Biochemist: A tryptophan in a helix stands out at this site on the UPF0248 protein AYL30_005480, from Candidatus Bathyarchaeota.

The target is: MPKKPRSREIIEQILWDKRFKAEDYILSYVHRGAVGERRNIPLNRILNVKHSWISFIDEEGVESRIPLHRVVEIRNVKTGRRVWAKASA

The starting design, a 91-residue minibinder, is: SPKEEDLERYREFLREFMKSRRLRRGLRAAREARARGLSEDEAFEEAKRAAGRAGAAMLRLGRRMPKSDEVSFDDMLRVSEEVEREWEASQ

A model of the two together, with the target as the first chain:
Amino acid sequence: MPKKPRSREIIEQILWDKRFKAEDYILSYVHRGAVGERRNIPLNRILNVKHSWISFIDEEGVESRIPLHRVVEIRNVKTGRRVWAKASA
Amino acid sequence: SPKEEDLERYREFLREFMKSRRLRRGLRAAREARARGLSEDEAFEEAKRAAGRAGAAMLRLGRRMPKSDEVSFDDMLRVSEEVEREWEASQ
């Protein structure tokens, strides 16, 4: 079976490859503080991508950071296709 | 068209964040700098200074919204003024 890319690699591809429109993609992550609580950010709000974390501008215009290991899904909102998902337990 | 898609992408970004006084200060500073004849790069640096750290982050993100090279810096400043007027009218 082919090796699964890391979420960071998919995020970087969508942000930097001109064939992709970052506004068409949503990233879902697990929010600290509540088990099973997910939050979504459009990829066009991602400001920085680092080895172990990303930063983004929230709805209030404030920069926030999340560890990449909290990313659970990346989806194209126009097609509904899941382009990356964390392996479930 | 690529240009229209890029301008609309930028407008949608601006509509979401025009409530930020920091973003508005930066955009106004850039427009004023261009009116004084400063280069695009110089105007953007002035915008970042006027907007502060949080506002500079929003300005950098907005500048990445156009994907093609068909949208000029001055196109973006023109759109920023239009969206600011729309936002003010809605308050």

Structural biologist: Every structure and outcome here comes from computation, not measurement. At the start, the binder's helix 1 forms salt bridges with the target's K21, E23 and R45. Its helix 4 lies against that tryptophan, W16, and the target's N44, R45 and I57.

Biochemist: The binder's F17, in helix 1, rests on the target's I57 and G61. Should I expect F17M to leave binding intact, or change it?

Structural biologist: Expect a change for the worse. The variant has no reliable placement on the target, which suggests that a flexible methionine cannot replace the broad, rigid ring. The starting sequence remains the working design.

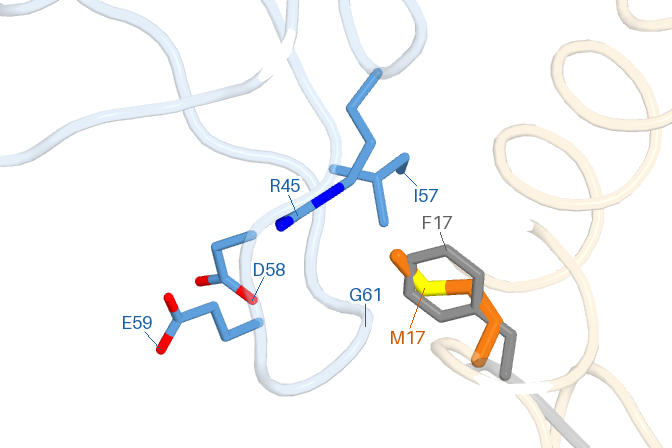
F17M near target R45, I57, D58, E59 and G61, with the old side chain gray, the new one orange and target residues blue. Here and below, any dashes link polar atoms that lie close in one sampled model; the description keeps to bonds found in a majority of the models.

Biochemist: R64, in the binder's helix 4, leans on the target's W16 and hydrogen-bonds to its I46 backbone. Your verdict on R64F: tighter, looser or the same?

Structural biologist: Looser, by prediction, and how it would dock is uncertain. Phenylalanine could plausibly lie against tryptophan, but its side chain cannot donate that hydrogen bond. R64 stays.

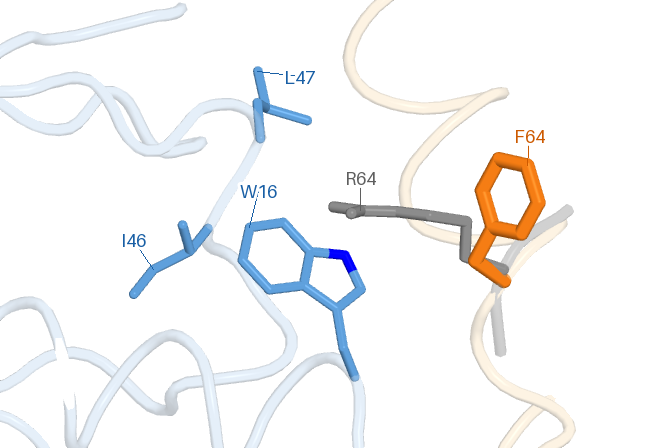
R64F beside target W16, I46 and L47.

Biochemist: Neither K48 in the binder's helix 3 nor A56 in helix 4 steadily touches the target. With K48R and A56G together, is the binder stronger or weaker?

Structural biologist: Stronger in the model, so both enter the working design. Neither new residue makes a lasting contact. However, the binder's R60 now meets the target's L47 and hydrogen-bonds to N48, and binder D69 pairs with target K18, while binder F17 loses target G61. The binder may settle differently, but I cannot credit either mutation alone.

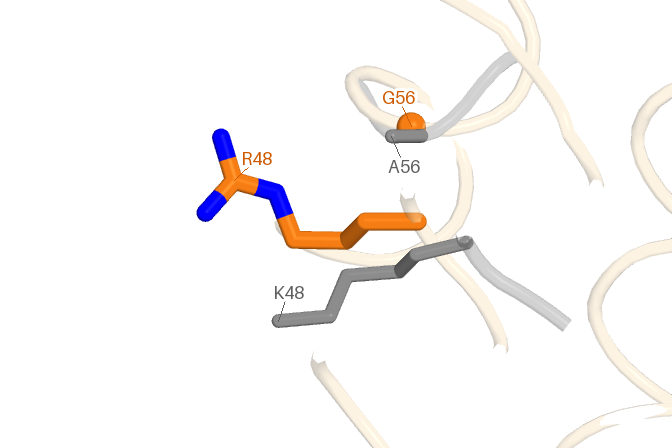
K48R and A56G, with no target residue close enough to draw.

Biochemist: The binder's E16 forms a salt bridge with target R45, and its R60 has those contacts with L47 and N48. How do E16M and R60I together alter recognition?

Structural biologist: Predicted recognition improves, and both are carried forward. M16 only grazes the target's N44 and R45, I60 sits against L47, and binder R53 gains a salt bridge with target E63. Isoleucine probably suits the nonpolar leucine, though the two mutations are not separated. Those two original polar contacts appear dispensable.

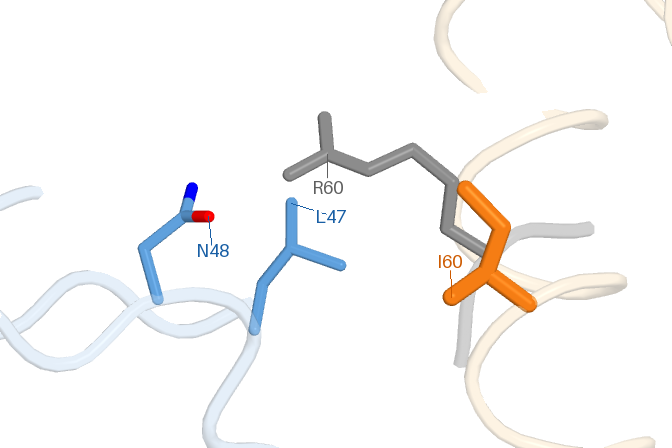
R60I beside target L47 and N48.

Biochemist: In this working design, F17 lies against the target's I57 and E59. Would F17M compromise the hold here?

Structural biologist: Yes, severely, according to the prediction. No dependable bound arrangement emerges. Methionine is hydrophobic too, so the ring's shape or size probably matters. F17 is kept.

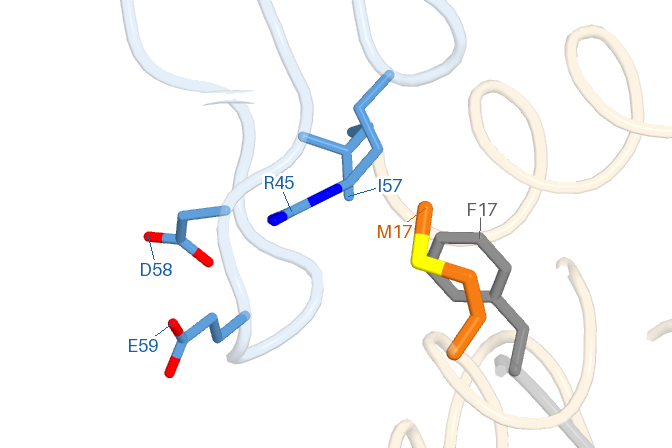
F17M with target R45, I57, D58 and E59.

Biochemist: R53, in the binder's helix 4, pairs with target E63. Is R53A a gain or a loss, in your view?

Structural biologist: Seemingly a loss in computed binding, so it is dropped. Alanine makes no stable contact, and the likely cost is the missing charge pair, which a short, neutral side chain cannot supply.

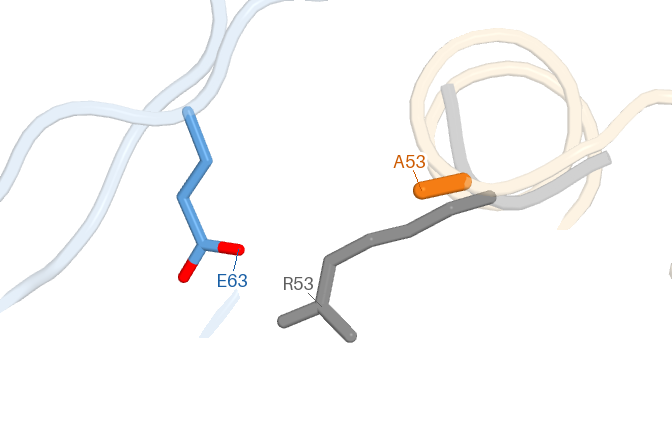
R53A with target E63.

Biochemist: The binder's F13 just brushes target N44, while its F17 rests on I57 and E59. Should I expect F13Y with F17K to change binding?

Structural biologist: Expect it to become much worse. The model finds no convincing placement, and neither mutation is kept. Putting charged lysine against the target's nonpolar I57 is a plausible cause, but the tyrosine's added hydroxyl could contribute.

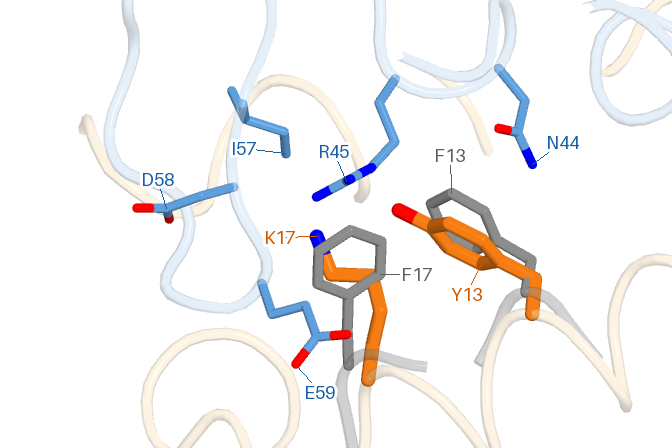
F13Y and F17K, laid onto the earlier design's pose, with target N44, R45, I57, D58 and E59.

Biochemist: E8, in the binder's helix 1, has no regular partner on the target. Is binding with E8R tighter, looser or the same?

Structural biologist: Tighter, as modelled, and E8R joins the working design. The arginine has no regular partner either, so the contacts do not explain the gain from this charge reversal.

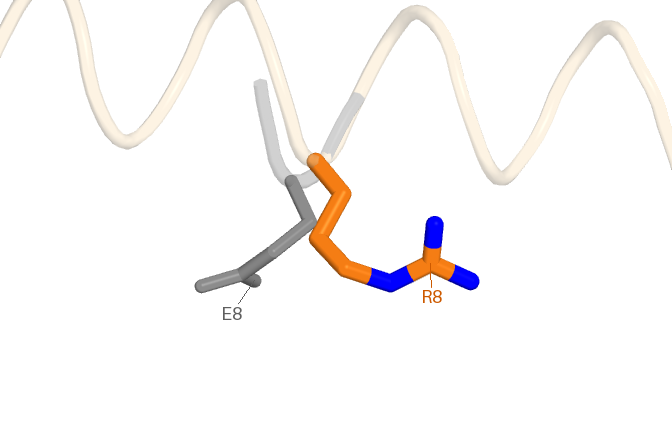
E8R, with no target residue near enough to show.

Biochemist: D6, in the same helix, also lacks a steady target contact. Would you call the D6E variant a stronger or weaker binder?

Structural biologist: Far weaker, by prediction, so D6 stays. Glutamate keeps the charge, adds just one methylene group and still makes no lasting contact. The interface contacts offer no explanation.

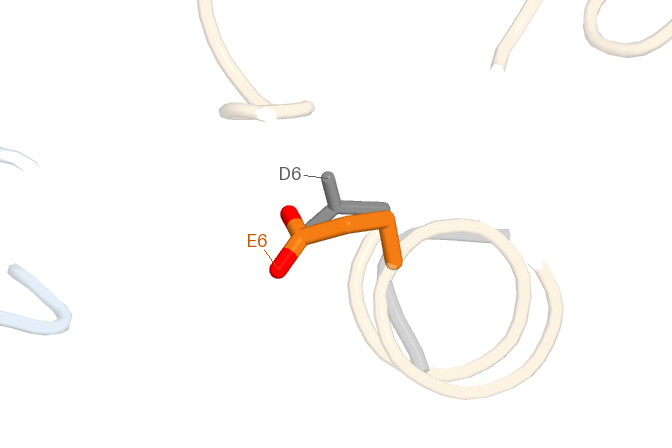
D6E, with no target residue within drawing range.

Biochemist: The binder's E12 has no steady target partner, and its loop residue K19 forms a salt bridge with target E60. How does recognition respond to E12A with K19R?

Structural biologist: It worsens sharply in the model, and both are discarded. Neither new residue holds a contact, so the E60 bridge disappears although position 19 remains positive. That may contribute, but the effect of E12A cannot be separated from it.

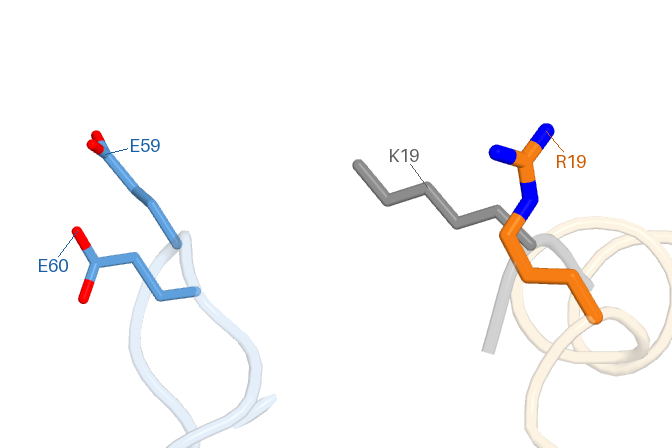
K19R near target E59 and E60.

Biochemist: The binder's R64 now touches target W16 and hydrogen-bonds to the backbone at both I46 and L47. Would R64F compromise this design's hold?

Structural biologist: Yes, the predicted loss is large, and the variant has no trustworthy docking. As before, I suspect that a ring cannot replace arginine's hydrogen bond donors along the target's backbone. The working design keeps R64.

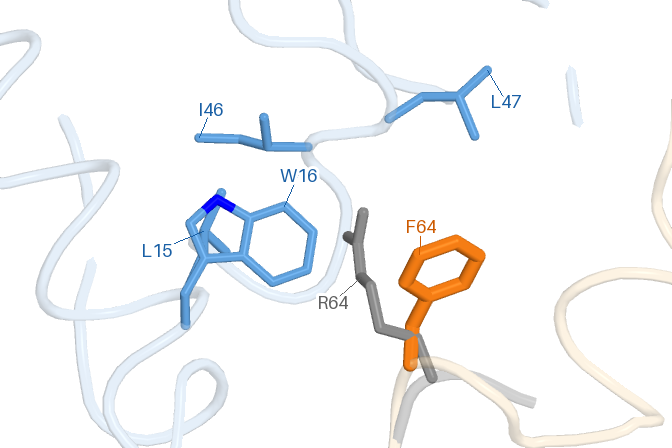
R64F, laid onto the earlier design's pose, with target L15, W16, I46 and L47.

Biochemist: A57, in the binder's helix 4, sits against the target's L47 and I57. Do you see A57N as a gain or a loss?

Structural biologist: A predicted gain, and it is adopted. Asparagine keeps both contacts and adds a hydrogen bond to the backbone of target G61. Binder M58 also comes against G61, while binder K19 loses its bridge to target E60. The benefit probably comes from adding a backbone bond without giving up packing.

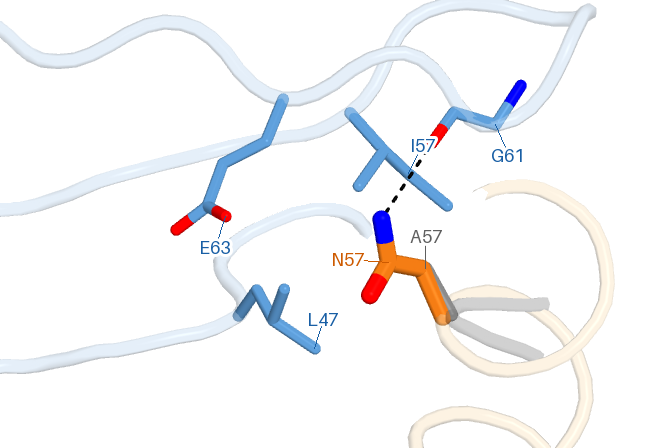
A57N among target L47, I57, G61 and E63.

Biochemist: S90, in the binder's helix 5, makes no sustained target contact. Should S90A leave binding intact, or change it?

Structural biologist: It is expected to leave it about intact. Alanine makes no sustained contact either. A salt bridge appears between binder K19 and target E59 without evident benefit, and the working design retains S90.

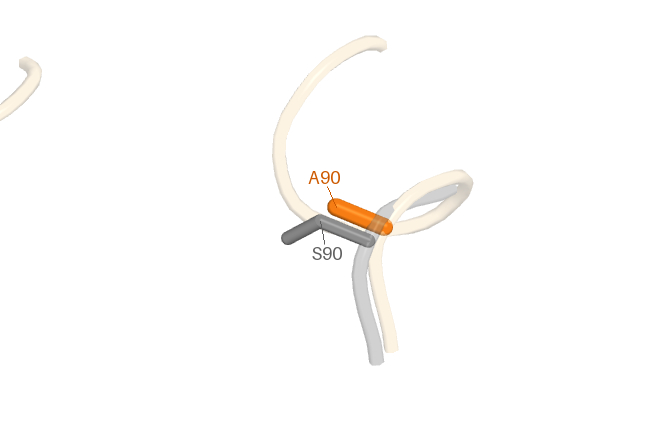
S90A, with no target residue close enough to draw.

Biochemist: The binder's M16 grazes target N44 and R45, and its L61 nestles against R45, L47 and I57. What is the verdict on M16R with L61F?

Structural biologist: Much looser in the prediction, with no well-defined complex, so neither is kept. Arginine might repel the target's R45, and phenylalanine might crowd a space that fits leucine. Either or both could be responsible.

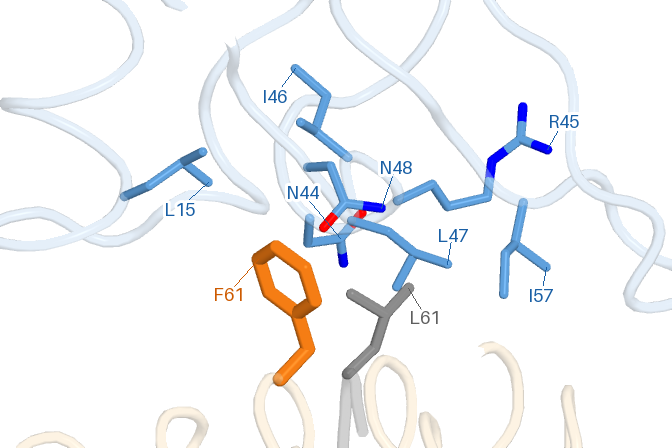
L61F with target L15, N44, R45, I46, L47, N48 and I57.

Biochemist: The binder's F17 contacts target I57 and E59, while its N57 touches L47 and I57 and bonds to the G61 backbone. Would F17V with N57S make a stronger or weaker binder?

Structural biologist: A far weaker one, as computed, and its position on the target is unresolved. Both side chains get shorter, so valine may cover too little surface and serine may not reach the backbone. I cannot divide the blame. The working design is unchanged.

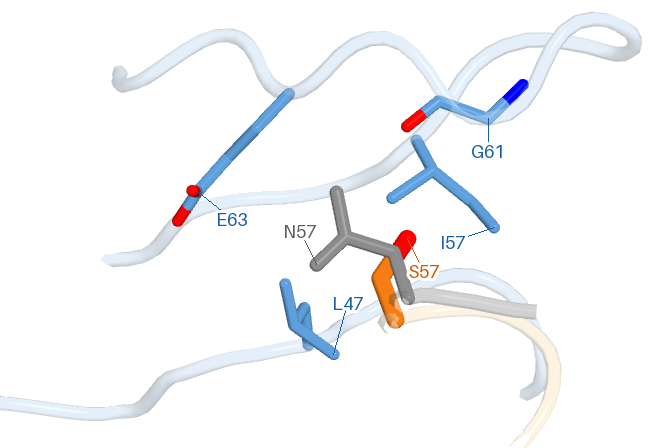
N57S, laid onto the earlier design's pose, with target L47, I57, G61 and E63.

Biochemist: M18, in a binder loop, has no persistent target contact. How does M18R alter recognition?

Structural biologist: Predicted recognition is essentially unchanged. Arginine finds no partner either, consistent with a position that contributes little to the interface. M18 stays.

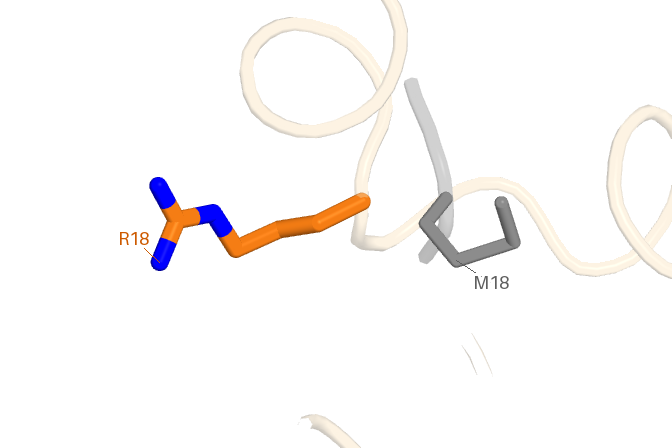
M18R, with no target residue near enough to show.

Biochemist: With N57 in place, the binder's F17 still rests on target I57 and E59. Would F17M alone compromise the hold now?

Structural biologist: Yes, the model says it likely would, so F17 remains. Methionine touches E59 but loses I57. That supports the inference that the ring is needed to cover the target's isoleucine.

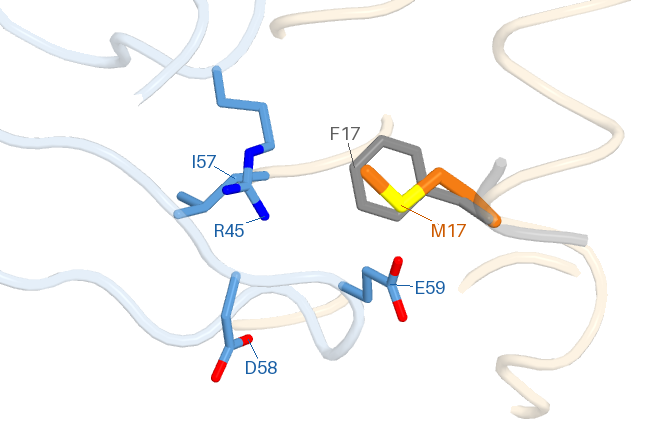
F17M beside target R45, I57, D58 and E59.

Biochemist: Which design comes out best overall?

Structural biologist: The one carrying E8R, E16M, K48R, A56G, A57N and R60I. It is predicted to bind far better than the start, and its interface is modelled with confidence.

Its sequence is: SPKEEDLRRYREFLRMFMKSRRLRRGLRAAREARARGLSEDEAFEEARRAAGRAGGNMLILGRRMPKSDEVSFDDMLRVSEEVEREWEASQ

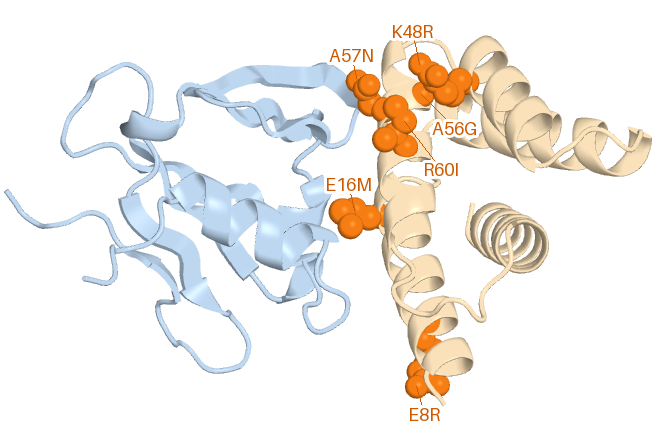
The whole final complex, with the target pale blue, the binder pale orange and side chains that differ from the start as orange spheres.

Biochemist: So what does this target want from a binder?

Structural biologist: The predictions favor nonpolar packing over the target's L47 and I57, supported by hydrogen bonds to its backbone. On the binder, that means phenylalanine at 17 and aliphatic side chains at 60 and 61, although the evidence for those two comes from paired mutations. Asparagine at 57 reaches the target's G61 backbone, and arginine at 64 reaches the backbone of I46 and L47.

Around that core, the binder's E5 and R9 pair with the target's K21 and E23, and its K67 bonds to the target backbone at L15, D17 and F20, though no variant tests those three binder positions. Arginine is favored over alanine at binder position 53, even though its bridge to target E63 is not a steady feature of the final model.

The predictions argue against replacing the binder's F17, even with methionine, or trading R64 for phenylalanine. They also disfavor M16R with L61F, E12A with K19R, and D6E, so a mutation should not be assumed harmless because it is conservative or makes no contact with the target.